User: The target is cytidylate kinase from Methanopyrus kandleri.

Target sequence: MFSISVVITIGGLPGSGTTTMARRLAEHYGLKHVYAGKIFREMAEERGMDLEEFSKVAEDNPDIDLEIDRRQREAAEEGDVILEGRLAAFVAAGELDHVKGPDLATLKIWLKAPLEVRAERVAKREGIDVEEARRRIQEREKSELKRYKEIYGVDPTDLSLYDLVLDTSRWSEDETFSILKAAIDPLLEREDP

Starting binder: MELALFTYRFEDRHPYDFEILYYEVAEEAEKQGVTQDTDEFFEIFNALAEEYKEEFEEYFDGQ

Modelled complex:
């Protein structure tokens, strides 16, 4: 399939199209699609728990979060994978204290959309006005910044780790896919990993 | 609890479970030929979110 092991990471803000793009790219390139929720469900199954039960366990046990990151790292080490998630690039790069190692990523992608676009999407989804949706998004982002800094020592607003940062609001879903393909294809055709 | 309040709490408190929900929505939308972020996409989202709300209802009622 490919001359080298492929590891692509896709992260982004909620509502930026990360899941849709990760699914389409994985299908197109014949890659596994690994995201934190998939691992979380697998861990629940291993323990004979439904998601509700396991969610309670995870609230009281931050080691679950660390284990999810380690399993994502293992998937990157196996290769031929798209890792989807807010921390996926850090995991693949080996830049977290609990998942140290060489940078395994072929390409690290961050997808974003303007706050106004995301607020409109949340407003439609939740049946609330746009101003309330904007407030909820800003509140969540502030909380996440604090949590990621405290738990992982990373600043989620610092995008310097990423090779490609794309605002998906300017293009259709198909156009966004084409842009990402154009960035990925040359890297897979190179002789040297 | 209303679906909108559930969805907000679910995303905030159970991000892994929310990712699973969103993945399922994206999968179903692809099967239906529905483009992301359309009214039809959000209808799929809300239908699936209602199923999660039913499963997690006891959890939130005890909170």
């Amino acid at each position: 399939m490919f001359s080298i092991s492929v590891v692509i990471t896709i992260g982004g803000l909620p509502g930026s199209g990360t899941t849709t793009m990760a699914r389409r790219l994985a299908e197109h390139y014949g890659l596994k699609h690994v995201y934190a929720g998939k691992i979380f469900r697998e861990m629940a199954e291993e323990r004979g728990m439904d998601l509700e039960e396991f969610s309670k366990v995870a609230e009281d046990n931050p080691d679950i979060d660390l284990e999810i990151d380690r399993r994502q790292r293992e998937a990157a080490e196996e290769g031929d994978v798209i890792l989807e998630g807010r921390l996926a690039a850090f995991v693949a790069a080996g830049e977290l204290d609990h998942v140290k190692g060489p940078d395994l990523a072929t390409l690290k992608i961050w997808l974003k959309a303007p706050l106004e676009v995301r607020a409109e999407r949340v407003a439609k989804r939740e049946g609330i006005d746009v101003e309330e949706a904007r407030r909820r998004i800003q509140e969540r982002e502030k909380s996440e910044l604090k949590r990621y800094k405290e738990i992982y020592g990373v600043d989620p607003t610092d995008l310097s780790l990423y090779d490609l940062v794309l605002d998906t609001s300017r293009w259709s879903e198909d156009e966004t896919f084409s842009i990402l393909k154009a960035a990925i294809d040359p890297l897979l055709e190179r002789e040297d990993p | 609890m209303e679906l909108a309040l559930f969805t907000y709490r679910f995303e905030d408190r159970h991000p892994y479970d929310f990712e699973i929900l969103y993945y399922e929505v994206a999968e179903e939308a692809e099967k239906q030929g529905v483009t992301q972020d359309t009214d039809e996409f959000f209808e799929i989202f809300n239908a699936l979110a209602e199923e999660y709300k039913e499963e997690f209802e006891e959890y939130f009622d005890g909170q």

Advisor: All structures and outcomes here are computed predictions, with nothing measured in a lab.

User: The first mutant is Asp37Phe with Glu58Arg. The binder's loop residue Asp37 forms a salt bridge with target Arg121, and its Glu58, in helix 3, grazes target Glu52. Is the pair affinity-enhancing, affinity-reducing or neutral?

Advisor: Strongly affinity-reducing, by prediction, so the starting binder remains the current lead. The mutant cannot be placed reliably, leaving no contacts to show which mutation is responsible.

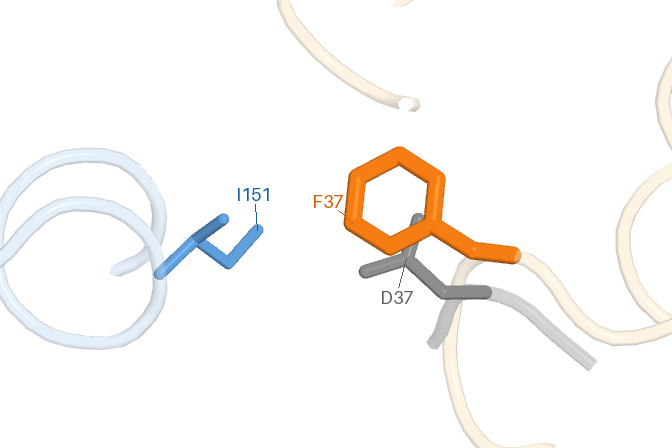
Asp37Phe near target Ile151, with the old binder overlaid on the new pose (old side chain gray, new orange, target blue). Dashes in these pictures mark polar contacts in a single prediction; the description keeps to bonds found in a majority of the models.

User: In helix 2, binder Glu19 hydrogen-bonds to the backbone of target Gly37. In helix 3, Phe42 lies against target Arg121, Lys124 and Arg125. Would Glu19Asp with Phe42Tyr bind weaker or stronger?

Advisor: Probably weaker, though the prediction is uncertain, and neither is kept. Both residues retain those contacts, and Asp19 adds target Tyr35. Binder Glu24 loses its salt bridge to target Arg41, but the cause is unclear.

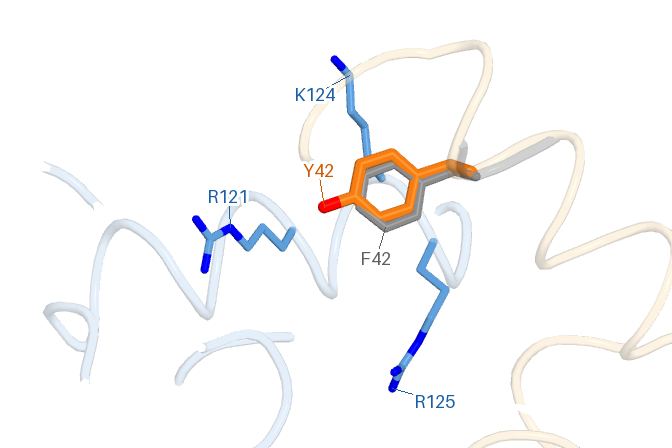
Phe42Tyr beside target Arg121, Lys124 and Arg125.

User: Should I expect a boost from Glu19Asp with Asp37Tyr, changing the partners of target Gly37 and Arg121?

Advisor: No, expect a steep decline, so the current lead stays. No dependable pose emerges to explain it.

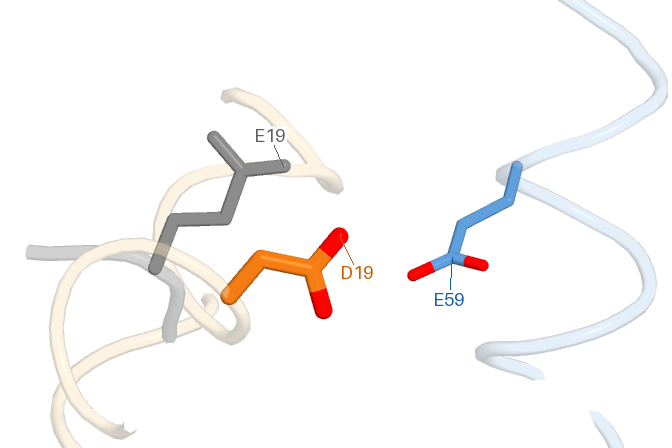
Glu19Asp near target Glu59, with the old binder overlaid on the new pose.

User: Next, Glu19Asp, at the target Gly37 contact, comes with Tyr22Glu, which replaces a helix 2 ring resting on target Thr19. How would you classify it?

Advisor: Affinity-enhancing in the prediction, and it becomes the current lead. Asp19 keeps the backbone hydrogen bond and adds target Tyr35, Glu22 only brushes target Thr19, and binder Gln36 gains packing against target Thr20. Since Asp19 also appears in losing mutants, the benefit may come from Glu22 or the combination.

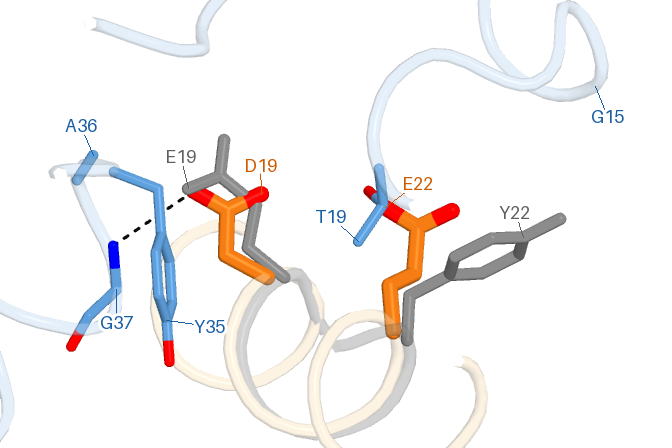
Glu19Asp and Tyr22Glu with target Thr19, Tyr35 and Gly37.

User: Binder Asp37 pairs with target Arg121, while Tyr59 in helix 3 touches target Glu52 and Lys56, hydrogen-bonding to the former's backbone. Would Asp37Phe with Tyr59Leu bind weaker than the current lead, or stronger?

Advisor: Stronger, the model predicts, and both carry forward. Phe37 gives up the salt bridge but covers target Gly15, Gly17 and Arg121. Leu59 keeps the packing without the hydrogen bond. Glycines leave backbone exposed, which may suit a flat ring, though neither mutation is tested alone.

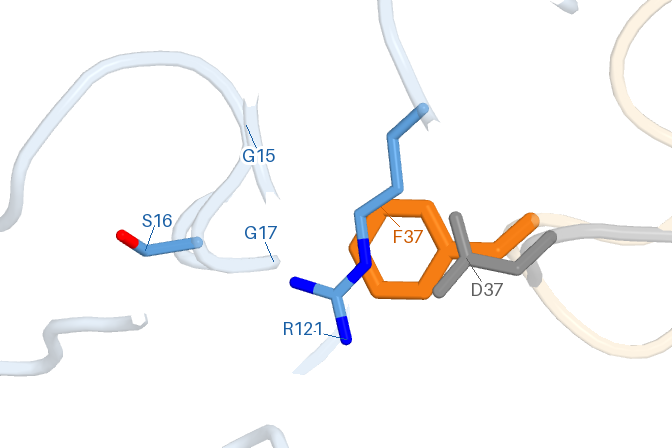
Asp37Phe against target Gly15, Ser16, Gly17 and Arg121.

User: Binder Glu11, in helix 1, salt-bridges target Arg140, and binder Glu24 now just skims target Arg41. Should Glu11Gln with Glu24Gln boost binding?

Advisor: No, expect no change, and neither is adopted. Gln11 still packs against and hydrogen-bonds to target Arg140, which may substitute for the charge pair.

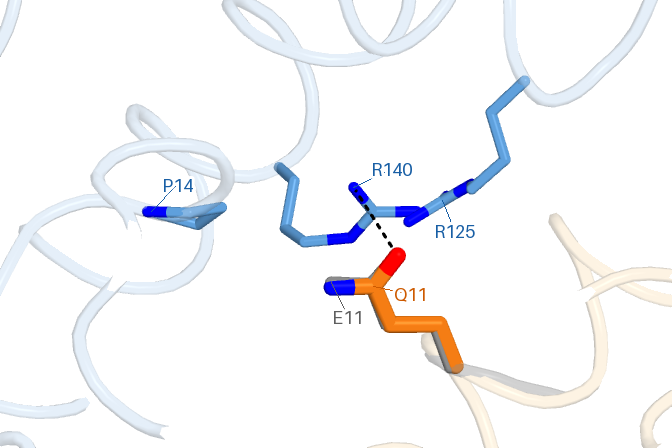
Glu11Gln with target Pro14, Arg125 and Arg140.

User: Classify Gln36Ile with Glu58Arg. The binder's loop residue Gln36 hydrogen-bonds to target Thr20 and, through its backbone, target Glu173. Binder Glu58 sits near the like-charged target Glu52.

Advisor: Predicted neutral, so the current lead stands. Ile36 keeps the backbone bond and adds target Gly17 but loses the other hydrogen bond, while Arg58 salt-bridges target Glu52. Some packing disappears elsewhere, so gains and losses may cancel.

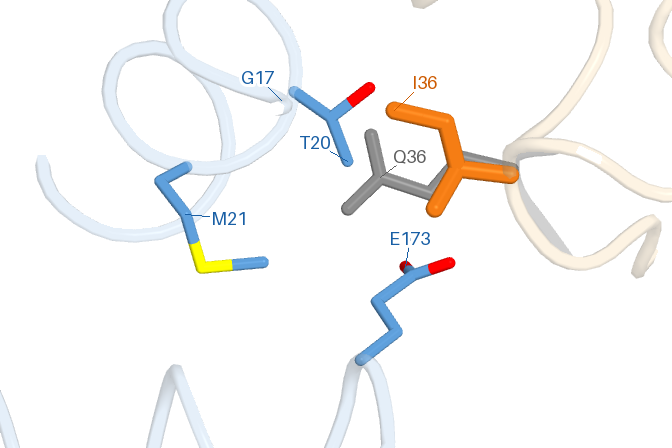
Gln36Ile among target Gly17, Thr20, Met21 and Glu173.

User: Binder Tyr16, in helix 2, nestles against target Ala36, Phe40 and Ile68 and hydrogen-bonds to target Asp65. Binder Phe56, in helix 3, touches target Leu51 and Glu52. Is Tyr16Gln with Phe56Tyr weaker or stronger?

Advisor: Probably neither; predicted binding is roughly equal, and neither is kept. Gln16 preserves the hydrogen bond and most packing, suggesting the ring is dispensable. Tyr56 loses target Leu51.

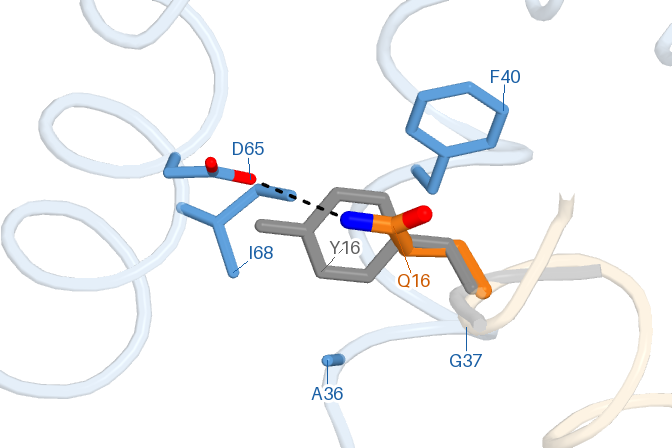
Tyr16Gln with target Ala36, Phe40, Asp65 and Ile68.

User: Binder Ala26, in helix 2, lightly touches target Thr19, Thr20 and Arg23, and Phe41 in binder helix 3 grazes the same Thr20. Should I expect a boost from Ala26Tyr with Phe41His?

Advisor: No, expect a large decline, and both are dropped. The pose is too uncertain to read. Added bulk at 26 or polarity at 41 might disturb the binder's own helix packing.

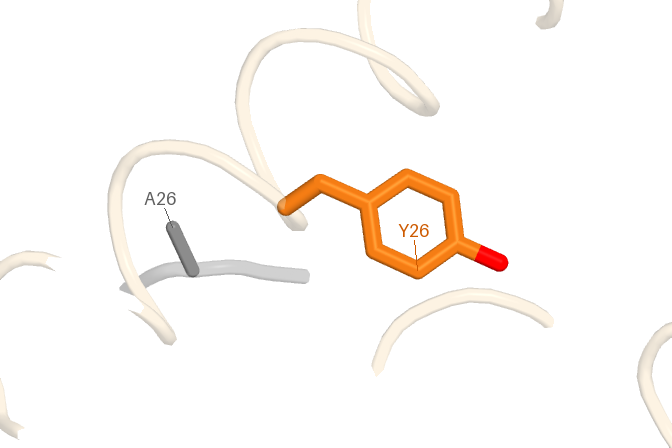
Ala26Tyr, with the old binder overlaid on the new pose.

User: Classify Asp17Leu with Glu55Lys. Binder Asp17, in helix 2, hydrogen-bonds to target Ser55, and binder Glu55, in helix 3, hardly reaches target Glu52.

Advisor: Affinity-enhancing as modelled, making this the current lead. Leu17 trades the hydrogen bond for contact with target Phe40 and Leu51, a greasy patch that plausibly prefers leucine to a carboxylate. Lys55 stays peripheral, though its charge may complement target Glu52. Either could contribute.

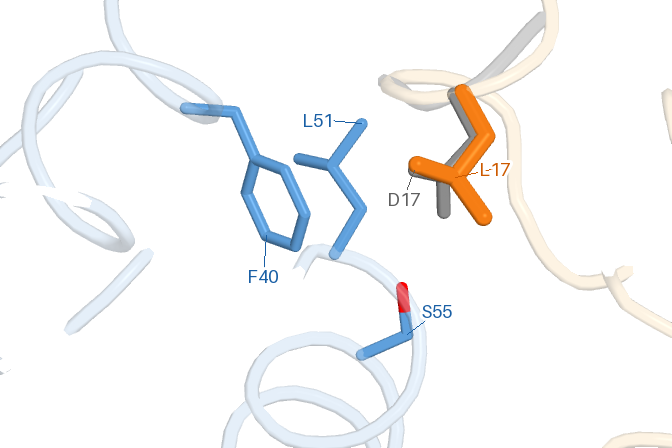
Asp17Leu with target Phe40, Leu51 and Ser55.

User: In binder helix 2, Glu22 brushes target Thr19, and Glu24 again salt-bridges target Arg41. Would Glu22Gln with Glu24Asp bind weaker or stronger?

Advisor: About equally, by prediction, so the current lead holds. Gln22 remains marginal and the shorter Asp24 loses the bridge, which apparently contributes little.

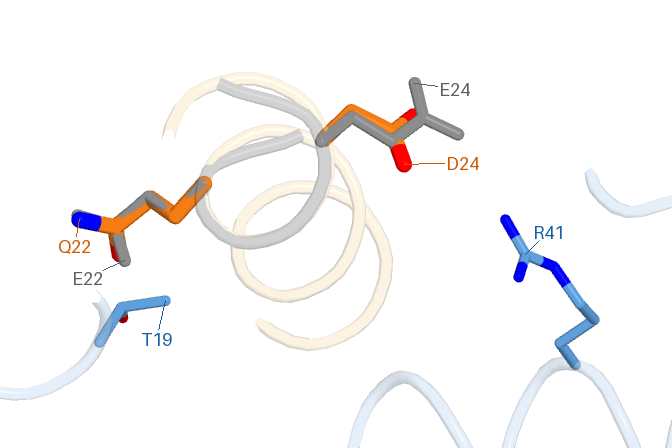
Glu24Asp and Glu22Gln with target Thr19 and Arg41.

User: Binder Glu27, in helix 2, salt-bridges target Arg23, and binder Phe37 covers target Gly15, Gly17 and Arg121. Should Glu27Asp with Phe37Asp boost binding?

Advisor: No, expect no change, and neither carries forward. Asp27 keeps its bridge, and Asp37 regains one to target Arg121. Charge pairing and ring packing may be comparable options at 37.

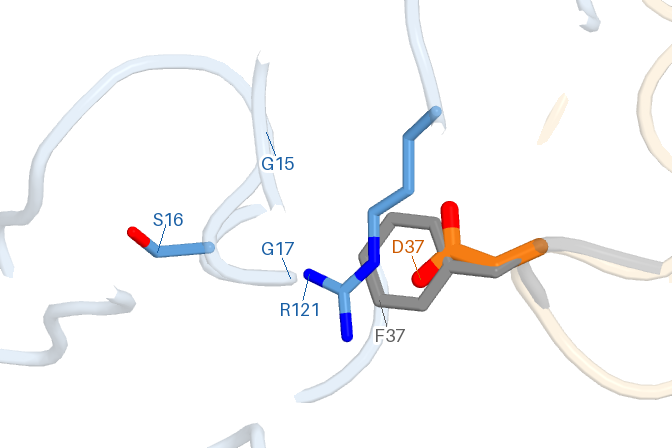
Phe37Asp beside target Gly15, Ser16, Gly17 and Arg121.

User: Classify Glu27Trp with Phe41Thr, which replace a salt bridge partner of target Arg23 and a ring grazing target Thr20.

Advisor: Sharply affinity-reducing in the prediction, so both are discarded. There is no trustworthy pose. Both mutants lacking binder Phe41 fare badly, hinting that it supports the fold, but each carries a bulky second mutation.

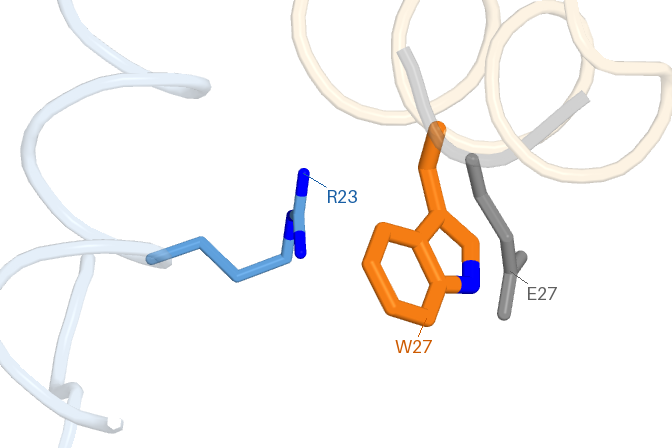
Glu27Trp near target Arg23, with the old binder overlaid on the new pose.

User: Binder Tyr8, in helix 1, lies against target Arg136 and Arg140 and hydrogen-bonds to target Glu139. Binder Phe42 contacts target Arg121, Lys124 and Arg125. Is Tyr8Asp with Phe42His weaker or stronger?

Advisor: Likely neither, the model suggests, and the current lead stays. Asp8 loses the hydrogen bond but salt-bridges target Arg140, perhaps compensating. His42 retains target Lys124 and Arg125.

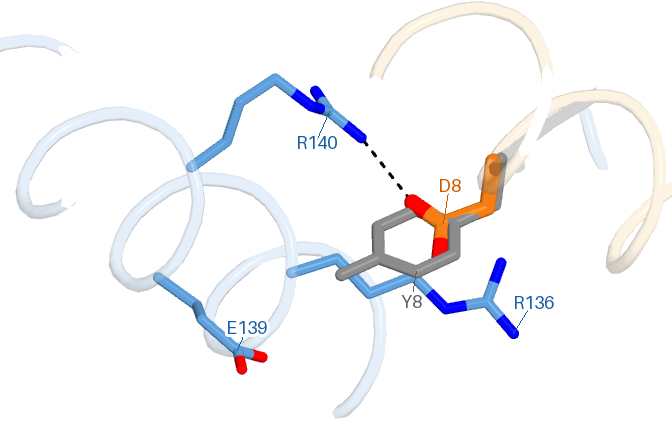
Tyr8Asp with target Arg136, Glu139 and Arg140.

User: Binder Glu11 pairs with target Arg140, and binder Asp19 contacts target Tyr35 and Gly37. Should I expect Glu11Arg with Asp19Gln to help?

Advisor: No, expect similar binding, and neither is retained. Arg11 sits near the like charges of target Arg125 and Arg140. Possibly offsetting that, binder Asp12 takes over the salt bridge, and Gln19 hydrogen-bonds to the backbone of target Ala36 and Gly37.

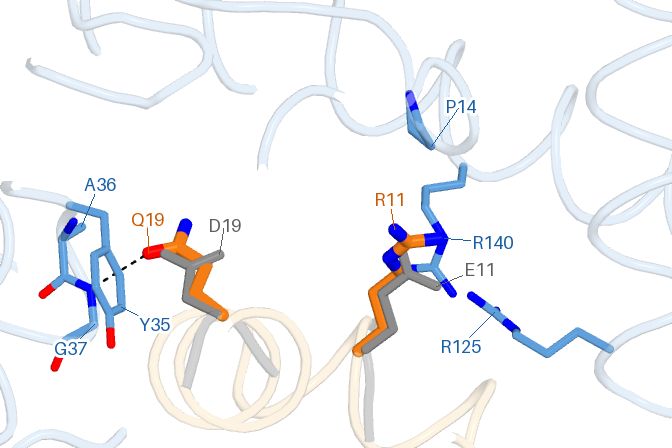
Glu11Arg and Asp19Gln with target Tyr35, Ala36, Gly37, Arg125 and Arg140.

User: Classify Asp12Asn with Tyr23Phe. Binder Asp12, in helix 1, skims target Arg140. Binder Tyr23, in helix 2, rests on target His33 and Tyr35 and hydrogen-bonds to target Arg23.

Advisor: Neutral as computed, leaving the current lead unchanged. Asn12 hydrogen-bonds to target Arg140, while Phe23 keeps only target His33 and Tyr35. The ring may matter more than its hydroxyl.

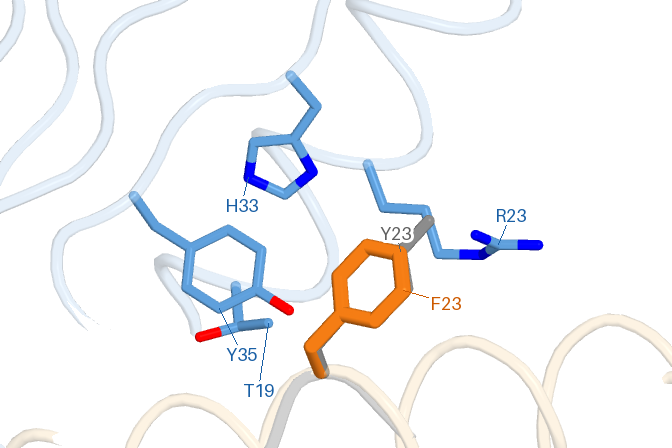
Tyr23Phe with target Thr19, Arg23, His33 and Tyr35.

User: Glu11Gln with Asp12Gln removes two acids, one bridging target Arg140 and one just reaching it. Weaker or stronger?

Advisor: Roughly equal in the prediction, so neither is kept. Gln11 hydrogen-bonds to target Arg140 and Gln12 has no consistent contact, again suggesting that negative charge is optional here.

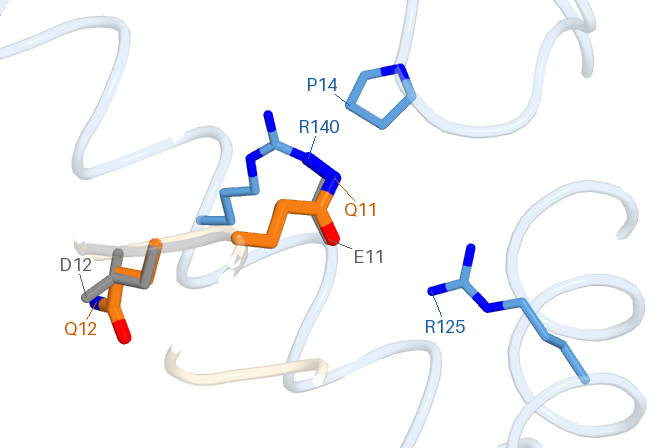
Glu11Gln and Asp12Gln with target Pro14, Arg125 and Arg140.

User: Which design is best overall?

Advisor: The one carrying Asp17Leu, Glu19Asp, Tyr22Glu, Asp37Phe, Glu55Lys and Tyr59Leu. It is predicted to bind far better than the start, with a confidently modelled interface.

Its sequence: MELALFTYRFEDRHPYLFDILEYEVAEEAEKQGVTQFTDEFFEIFNALAEEYKEKFEELFDGQ

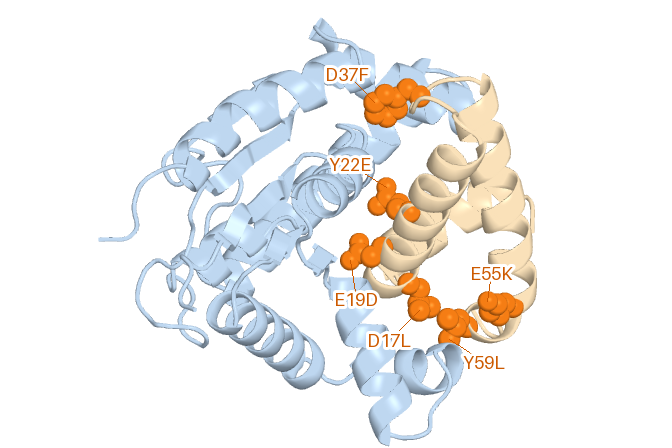
The final complex, with the target pale blue, the binder pale orange and mutated side chains as orange spheres.

User: What does this target want from a binder?

Advisor: The predictions favor hydrophobic side chains around target Phe40, Leu51 and the neighboring helix surface, supplied by binder Leu17, Ile20, Phe56 and Leu59. They also favor hydrogen-bonding residues at binder 16 and 19, for target Asp65 and the Gly37 backbone, and a ring at binder 23 against target His33 and Tyr35.

Binder Phe42 and Phe45 lie along target Arg125, while acids at binder 27, 30 and 39 meet target Arg23 and Lys124. Binder 37 accommodates phenylalanine or aspartate, depending on context, and the charges at 11, 12, 22 and 24 appear negotiable.

The predictions argue against replacing binder Phe41 while putting a large aromatic at 26 or 27. Because every mutant pairs two mutations, these single-position preferences remain inferences.